The target is a bacterial DUF1579 domain-containing protein.

Target sequence: MITLLFTTSLVQASQTPACNTEQHRAFDFWLGNWQVFKADGSLAGSNRISLAQNGCVLTEQYRTPGGFNGQSLNMFDSNRGLWHQTWVDNSGSLLLLEGNIVDNDMLLSGAITTAEGEVQQQRIRWTPNQDGSIRQHWQAQMADGNWVTLFDGLYKKVADHNKEGN

Starting nanobody, numbered sequentially along the chain: QVQLVESGGGLVQPGGSLRLSCAASGFFFIRYSMNWYRQVPGQGLEWVTSISSNGSTKYADSVKGRFTVSRDNPKSTVSLQMNSLKPEDTGVYYCMAELEAFGDNKHWGQGTQVTVSS

Here is the predicted structure of the unmutated complex.
């Protein structure tokens, strides 16, 4: 008579958070409440960048005085080793960007299709400055292959108005 | 490349109407606010009206109630309906595209003449 013993082994899962690598934190310099200024120093809008999904996603909420609003989801796709941003807004535009850290900057790129059906490449570079501000440089590639600036702006942290005096 | 082409200008009597059009190509039109400026003889450029990428409109006080701006994003066009025209509306009307909320990238048309005269 053969007795069959079934043993169950419990594999103790690691308690390491899924999105806690250096690559997942590479865009954390963008976290915060920001005022965004144009190259001429005038206000472009305000931007709130927050962690979501247990640190796996950076969310963006962009607002302007003129009523333009947009939002994005930003994540490091570890299977491809790339950052991804999906941007959507209240004009109905869509921008899909991918890339990675280059020389301590986040560099994301992607394409749009114009109303006449032409494909135009886009790139955005976020540069963290030593004073805690961020340069955002958005460019489009023209048909001749040259990159032209669409936006060259500066993020400045909003003072915390949840403290005394507010 | 990038183009903005105005049309629809002309000579009209006081109290008349014109409809201007601006056709855009070569850029991501849906992300741009669209603007009308005019140059009155002997004066600088005057802002007339804006329509944001989400369709919100603003007007200079001198044209409120007489002018209506609209946009057609699928066709990459902006239009200006001008009613109850006055001699002081005479000028060259320019279409200008400005990247929504950012302002560092602007595109200008070459203009269309509007003349209000008896």
């Amino acid at each position: 008579m053969i007795t069959l013993l079934f043993t169950t082994s419990l594999v103790q899962a690691s308690q390491t958070p899924a999105c806690n690598t250096e690559q997942h934190r590479a865009f954390d310099f963008w976290l915060g409440n920001w005022q965004v200024f144009k190259a001429d120093g005038s206000l472009a809008g305000s931007n709130r960048i927050s962690l979501a999904q247990n640190g796996c996603v950076l969310t963006e909420q962009y607002r302007t005085p003129g009523g333009f609003n947009g939002q994005s989801l930003n994540m490091f796709d570890s299977n491809r080793g790339l950052w991804h941003q999906t941007w959507v807004d209240n004009s109905g535009s869509l921008l899909l960007l991918e890339g990675n850290i280059v020389d301590n900057d986040m560099l994301l790129s992607g394409a749009i299709t114009t109303a006449e059906g032409e494909v135009q490449q886009q790139r955005i570079r976020w540069t963290p400055n030593q004073d805690g501000s961020i340069r955002q440089h958005w460019q489009a590639q023209m048909a001749d292959g040259n990159w032209v600036t669409l936006f060259d702006g500066l993020y400045k942290k909003v003072a915390d108005h949840n403290k005394e005096g507010n | 490349q990038v183009q903005l082409v105005e049309s629809g200008g002309g000579l009209v009597q006081p109290g008349g109407s014109l409809r201007l059009s601006c056709a855009a190509s070569g850029f991501f039109f849906i992300r741009y606010s669209m603007n009308w400026y005019r140059q009155v003889p002997g004066q600088g450029l005057e802002w007339v009206t804006s329509i944001s990428s989400n369709g919100s409109t603003k007007y200079a006080d001198s044209v409120k109630g007489r002018f209506t701006v609209s946009r057609d994003n699928p066709k990459s066009t902006v239009s200006l309906q001008m009613n109850s025209l006055k001699p002081e509306d005479t000028g060259v009307y320019y279409c200008m595209a400005e990247l929504e909320a950012f302002g560092d990238n602007k595109h200008w048309g070459q203009g269309t003449q509007v003349t209000v005269s008896s």

Every structure and outcome here is a computational prediction, and none has been confirmed by experiment.

## Conservative changes in two loops

The binder's Ile30 lies against target residues Ser91 to Ser93, its Phe102 against Tyr62, Trp138 and Phe151, and its Asp104 against Phe151 and the Asp152 backbone. What does Ile30Val/Phe102Leu/Asp104Glu do?

The mutant comes out about level with the start, which remains the baseline. Leu102 keeps the aromatic partners and Glu104 reaches the target's Lys38 and Ala39, while Val30 loses a backbone hydrogen bond to Ser91. Gains and losses may cancel.

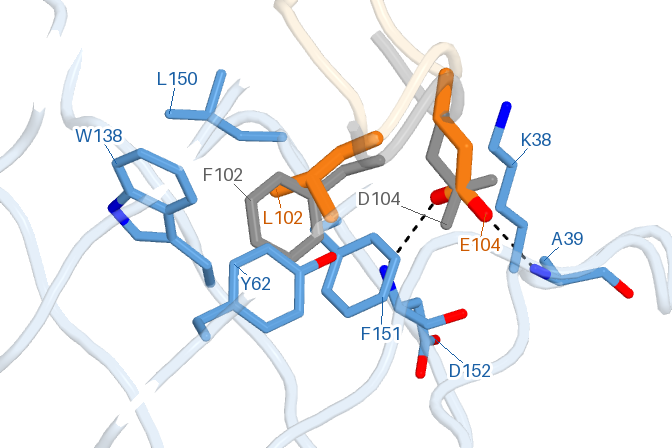
Asp104Glu and Phe102Leu near target Lys38, Tyr62, Trp138 and Phe151, with old side chains gray, new ones orange and target residues blue. Only one of the repeated predictions is pictured each time, with dashes for its possible hydrogen bonds; only those that persist from model to model count as bonds in the text.

## Branched side chains at 53 and 102

In CDR2, Ser53 only grazes the target's Phe68 and Ser91. How does Ser53Thr/Phe102Val fare, given Phe102's aromatic neighbors?

Predicted binding is essentially unchanged, and the baseline stays. Thr53 settles against Ser91, and Val102 still meets Tyr62, Trp138 and Phe151, suggesting that a smaller hydrophobic group can serve here.

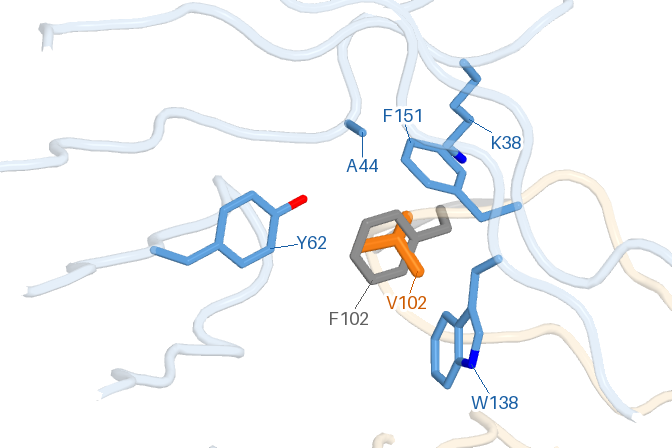
Phe102Val beside target Tyr62, Trp138 and Phe151.

## Shifting bulk along CDR3

Ala101 touches the target's Thr64, next to where Phe102 sits among aromatic rings. What happens with Ala101Met/Phe102Val?

This mutant is a poorer predicted binder. Met101 reaches the target's Phe68, Trp87, Leu95 and Trp138, but the nanobody shifts, Val102 loses Tyr62, and CDR1 gives up contacts with Gln120, Ser91 and Phe68. The new packing seems to come at the expense of the overall fit.

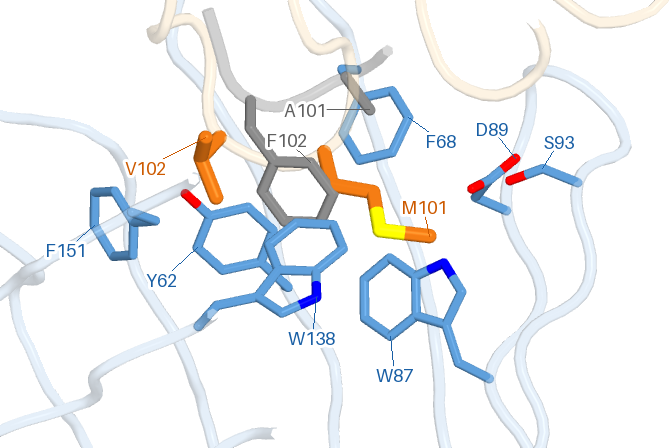
Ala101Met/Phe102Val near target Tyr62, Phe68, Trp87 and Trp138, with the old binder laid onto the new pose.

## Around the target's Ser91

The binder's Ile30 and, faintly, Ser53 both touch the target's Ser91. What comes of Ile30Thr/Ser53Arg?

It falls far behind in the prediction, with no reliable binding arrangement. Threonine removes hydrophobic surface and arginine adds charged bulk, and either could be responsible.

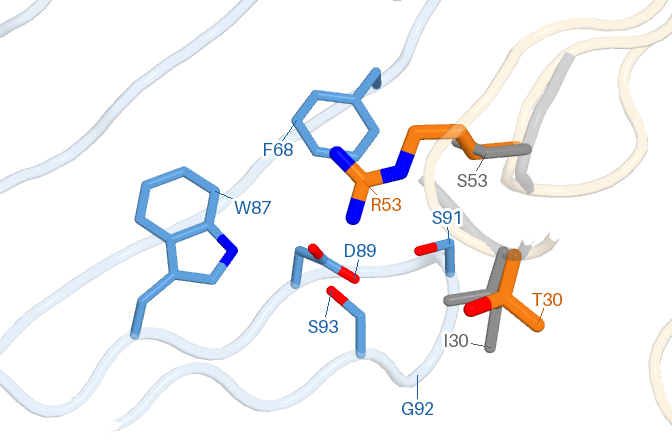
Ser53Arg and Ile30Thr near target Phe68, Asp89 and Ser91, with the mutant laid onto the baseline's pose.

## Either side of Phe102

Ala101 rests on the target's Thr64, and Gly103 brushes its Lys38. What if both grow, in Ala101Met/Gly103Gln?

The mutant is expected to be a much weaker binder and cannot be placed with confidence. Perhaps the loop cannot accommodate both larger residues in this setting.

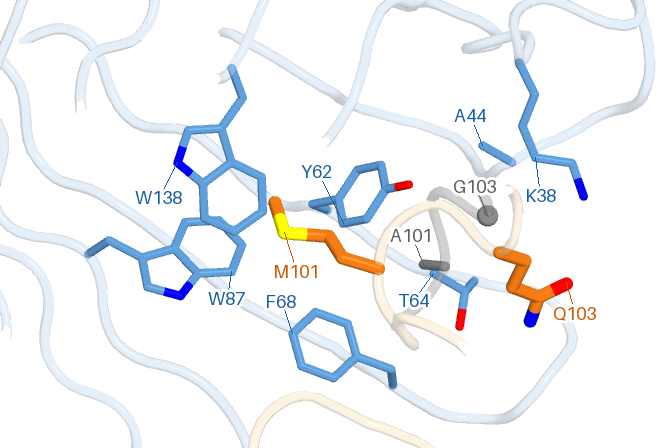
Ala101Met/Gly103Gln near target Lys38, Thr64, Phe68 and Trp87.

## Moving aromatic rings

Phe28 lies on the target's Ser93 and Ile112, Phe102 sits in its aromatic cluster, and Asn105 touches Leu150 while hydrogen bonding to the Thr149 backbone. How does Phe28Leu/Phe102Leu/Asn105Tyr compare?

It underperforms badly in silico, and its placement is uncertain. Leu102 was tolerated earlier, so suspicion falls on losing the ring at 28 or the amide at 105.

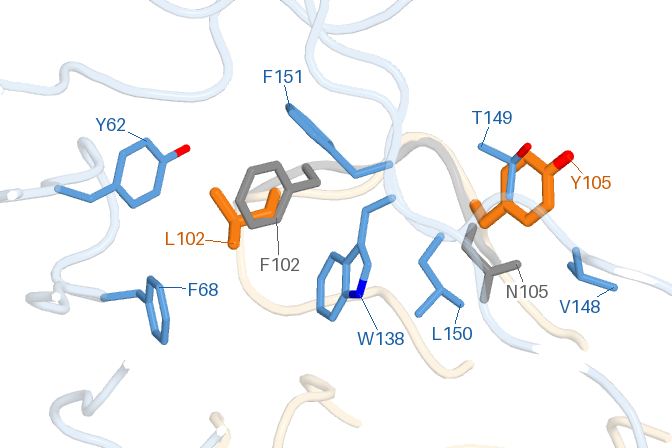
Phe102Leu and Asn105Tyr near target Trp138, Thr149, Leu150 and Phe151.

## Two light contacts

Ser53 hardly meets the target's Phe68 and Ser91, and Gly103 hardly meets its Lys38. Does Ser53Asn/Gly103Ala matter?

The result is a far poorer predicted binder, with no dependable pose. Such faint contacts do not explain the drop, though a change in loop shape might.

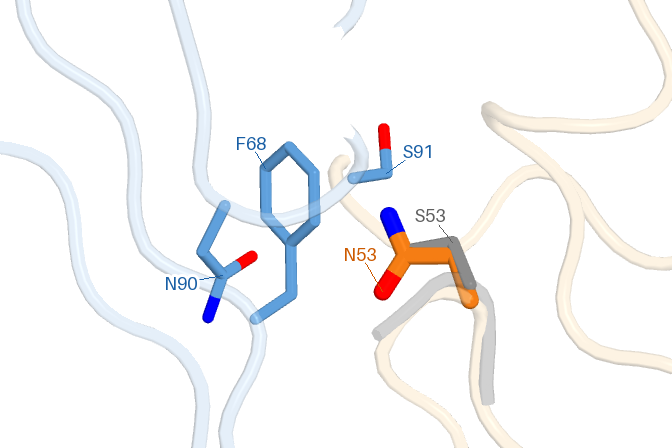
Ser53Asn beside target Phe68, Asn90 and Ser91.

## Charges in CDR1

Gly26 hydrogen bonds through its backbone to the target's Glu116 and Gln120. Arg31 forms a salt bridge with Asp89 and lies against Phe68, Trp87, Ser93 and Trp138. What follows from Gly26Glu/Arg31Val?

This mutant comes out far behind, and the prediction finds no convincing complex. Glu26 might be repelled by Glu116, while valine offers neither arginine's reach nor a polar tip.

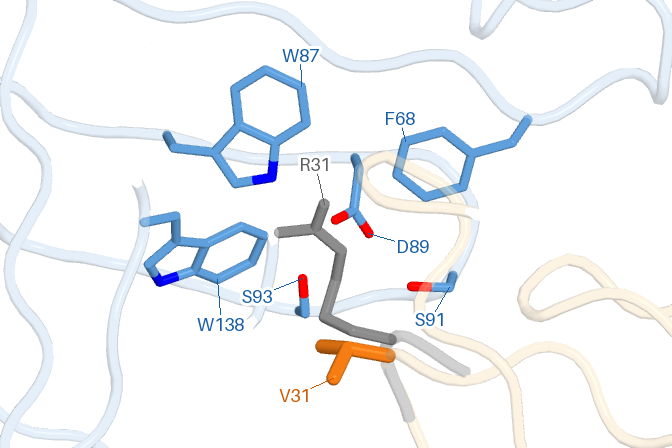
Arg31Val near target Trp87, Asp89, Ser93 and Trp138, with the mutant laid onto the baseline's pose.

## The edge of the interface

Ser56 has no consistent target contact, and Gly103 sits just within reach of the target's Lys38. What about Ser56Asn/Gly103Lys?

Weaker binding is predicted. Neither residue gains a contact, and placing one lysine near another may be unfavorable.

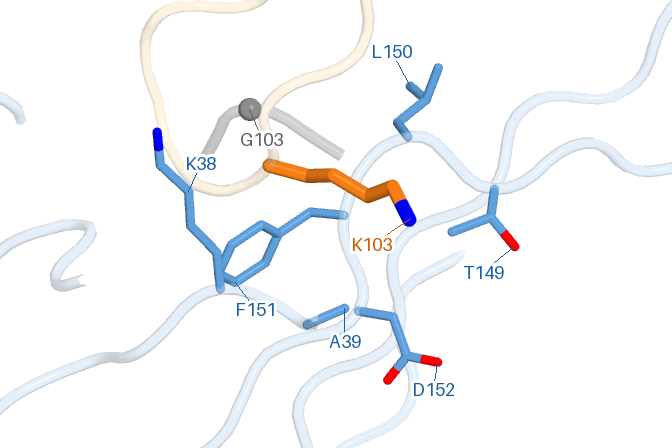
Gly103Lys near target Lys38, Ala39 and Asp152.

## Polar groups in CDR1 and CDR2

Phe28 covers the target's Ser93 and Ile112, Arg31 pairs with its Asp89, and Ser53 grazes its Ser91. Where does Phe28Tyr/Arg31Gln/Ser53Thr land?

It outperforms the start in silico and becomes the baseline. Tyr28 keeps its packing and adds a hydrogen bond to the target's Leu94 backbone, Gln31 touches Ser93 and Trp138, and Thr53 rests on Ser91. Phe102 gains Val36 and a backbone hydrogen bond to Tyr62, while the binder's Asn54 loses its contacts. The salt bridge appears dispensable, though no single substitution can take the credit.

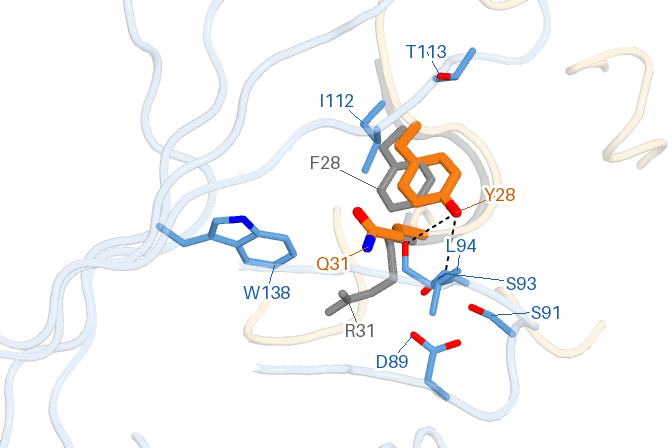
Arg31Gln and Phe28Tyr near target Asp89, Ser93, Leu94 and Ile112.

## Longer side chains at 103 and 104

Gly103 now skims the target's Lys38 and Phe151. Asp104 touches both and hydrogen bonds to the backbone at Ala39, Leu150 and Asp152. What does Gly103Met/Asp104Glu bring?

The mutant comes out ahead in the prediction and is carried forward. Met103 lies against the target's Ala44 and bonds through its backbone to Lys38, while Glu104 keeps the packing but loses those hydrogen bonds. Gln31 gains a hydrogen bond to Ser93, and the bond to Tyr62 passes from Phe102 to Ala101. A resettled CDR3 may explain the gain.

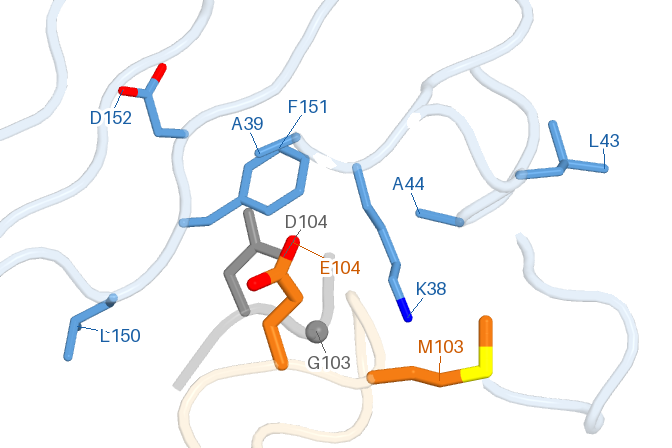
Asp104Glu and Gly103Met near target Lys38, Ala44 and Phe151.

## Beside the target's Trp138

Gln31 hydrogen bonds to the target's Ser93 and touches Trp138, while Leu99 lies against Trp138 and Leu150. How does Gln31Glu/Leu99Tyr perform?

It is expected to bind far more weakly, and no trustworthy pose emerges. Glu31 would put a negative charge near the target's Asp89, and Tyr99 may be too large.

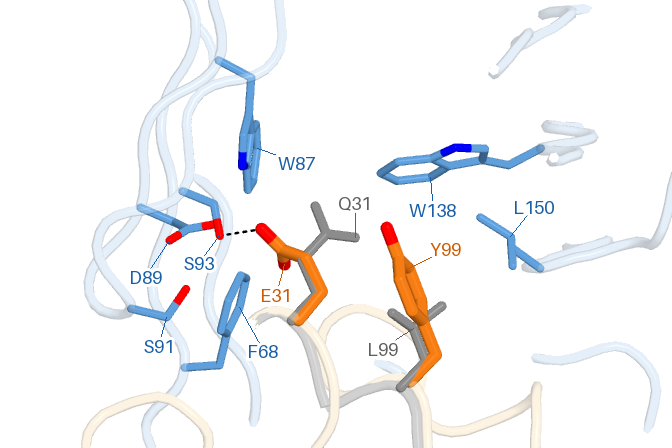
Gln31Glu/Leu99Tyr near target Asp89, Ser93, Trp138 and Leu150.

## Positions 31, 102 and 104

Gln31 bonds to the target's Ser93, Phe102 meets Ala44 and the aromatic cluster, and Glu104 lies against Lys38 and Phe151. What is the effect of Gln31Asp/Phe102Ile/Glu104Tyr?

The mutant underperforms by a wide margin in silico, again without a credible pose. An acid at 31 is common to this mutant and the previous one, which fits repulsion from Asp89 without isolating it.

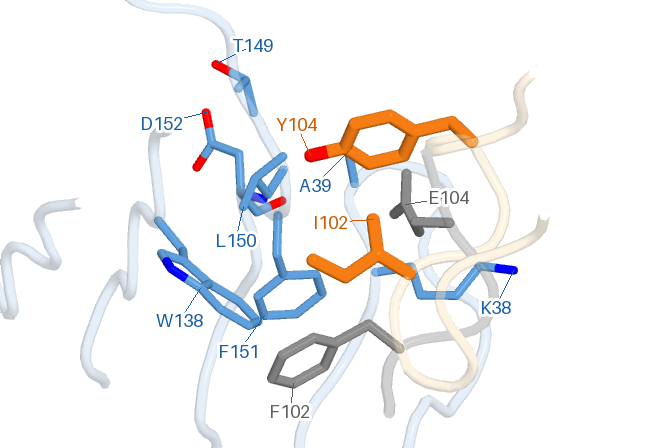
Phe102Ile and Glu104Tyr near target Lys38, Trp138 and Phe151, with the mutant laid onto the baseline's pose.

## Returning to 101 and 103

Ala101 now touches the target's Phe68 and bonds through its backbone to Tyr62, while Met103 contacts Lys38 and Ala44. What does Ala101Met/Met103Gln do here?

It is a better predicted binder and becomes the baseline. Met101 keeps the backbone bond and nestles among the target's Tyr62, Phe68, Trp87 and Trp138, as Gln31 withdraws from Trp138. Gln103 hydrogen bonds to the Ala44 backbone.

The same pair fared very poorly in the starting design, so context matters. Possibly replacing Arg31, which touched several of these rings, made room for methionine.

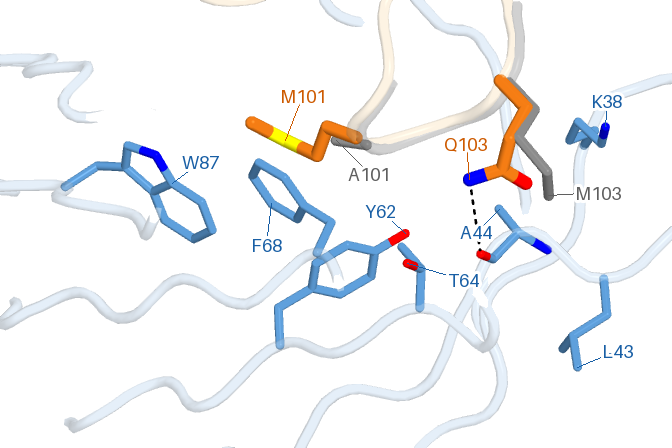
Ala101Met/Met103Gln near target Ala44, Tyr62, Phe68 and Trp87.

## Aliphatic residues at 28 and 102

Tyr28 holds the target's Ser93, Ile112 and Leu94 backbone, and Phe102 contacts Tyr62, Trp138 and Phe151. How does Tyr28Ile/Phe102Ala fare?

It drops far behind the baseline in the prediction. Ile28 touches Ile112, Thr114 and Gln120 but loses the Leu94 bond, and Ala102 retains only Phe151. Gly26 also loses its hydrogen bonds. Both loops seem less well anchored, despite a new backbone bond from Gln103 to the target's Lys38.

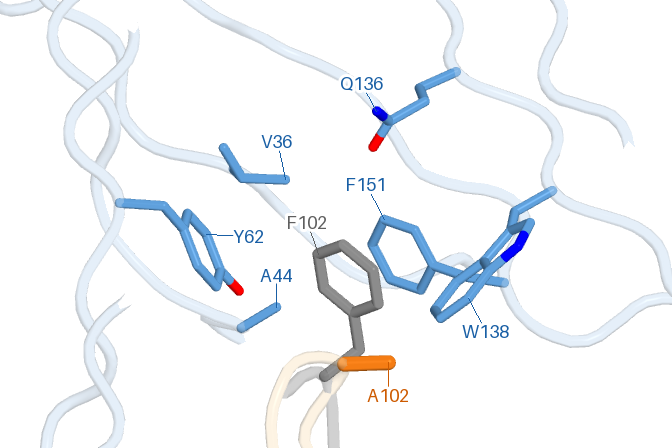
Phe102Ala near target Tyr62, Trp138 and Phe151.

## Long polar side chains

Tyr28 lies on the target's Ser93 and Ile112 and bonds to Leu94, Tyr32 grazes Leu150, and Asn105 bonds to the Thr149 backbone. What happens with Tyr28Arg/Tyr32Gln/Asn105Gln?

Much weaker binding is expected. Arg28 keeps the Leu94 bond but leaves Ser93, Gln32 makes no lasting contact, and Gln105 loses the Thr149 bond. Gly26 again lets go of the target's Glu116 and Gln120, hinting that a ring at 28 helps position CDR1.

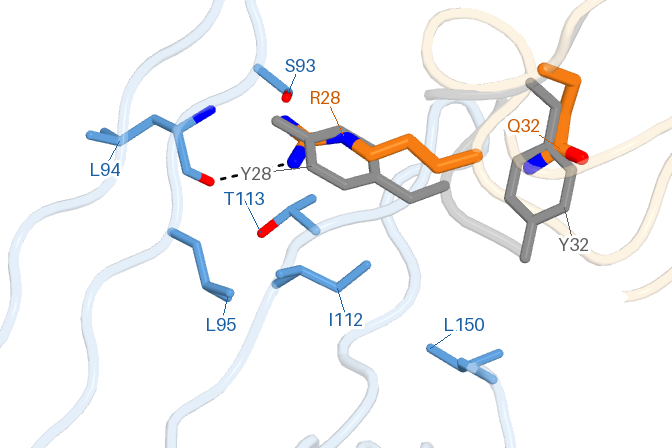
Tyr28Arg and Tyr32Gln near target Ser93, Leu94, Ile112 and Leu150.

## A ring at 101, a hydroxyl at 102

Met101 and Phe102 share the target's Tyr62 and Trp138, with Met101 also reaching Phe68 and Trp87, and Phe102 reaching Phe151. What does Met101Phe/Phe102Ser yield?

This is a much poorer predicted binder. Phe101 keeps methionine's partners and adds Phe151, but Ser102 touches only Phe151, and Gln31 trades its Ser93 hydrogen bond for contact with Trp138. A ring at 101 apparently cannot replace hydrophobic bulk at 102.

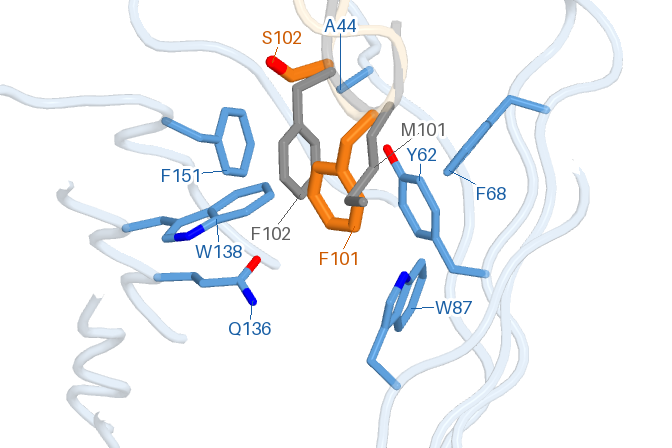
Met101Phe/Phe102Ser among target Tyr62, Phe68, Trp87, Trp138 and Phe151.

## What the target asks of a binder

The best design carries Phe28Tyr/Arg31Gln/Ser53Thr/Ala101Met/Gly103Gln/Asp104Glu. It has a confidently modelled interface and is predicted to bind far better than the start.

Final sequence: QVQLVESGGGLVQPGGSLRLSCAASGFYFIQYSMNWYRQVPGQGLEWVTSISTNGSTKYADSVKGRFTVSRDNPKSTVSLQMNSLKPEDTGVYYCMAELEMFQENKHWGQGTQVTVSS

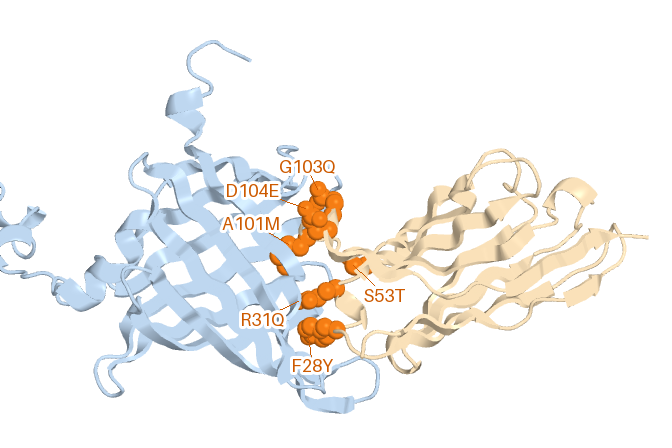
The final complex, with the target pale blue, the binder pale orange and side chains that differ from the start as orange spheres.

The predictions favor hydrophobic CDR3 side chains against the target's aromatic surface of Tyr62, Phe68, Trp87, Trp138 and Phe151. That means Leu99, Phe102 and, with the other retained substitutions in place, Met101. Leucine and valine at 102 were tolerated in some combinations.

Around this core, they favor groups that hydrogen bond to the target's backbone: Tyr28 to Leu94, Gln103 to Ala44 and Asn105 to Thr149. They also favor Gly26 by the target's Glu116 and Gln120, neutral Gln31 on Ser93, small Thr53 on Ser91, and Glu104 beside Lys38.

They disfavor mutants with acids at 26 or 31, no ring at 28, arginine or asparagine at 53, alanine or serine at 102, or lysine at 103. Since every substitution came with others, these preferences are inferred from combinations.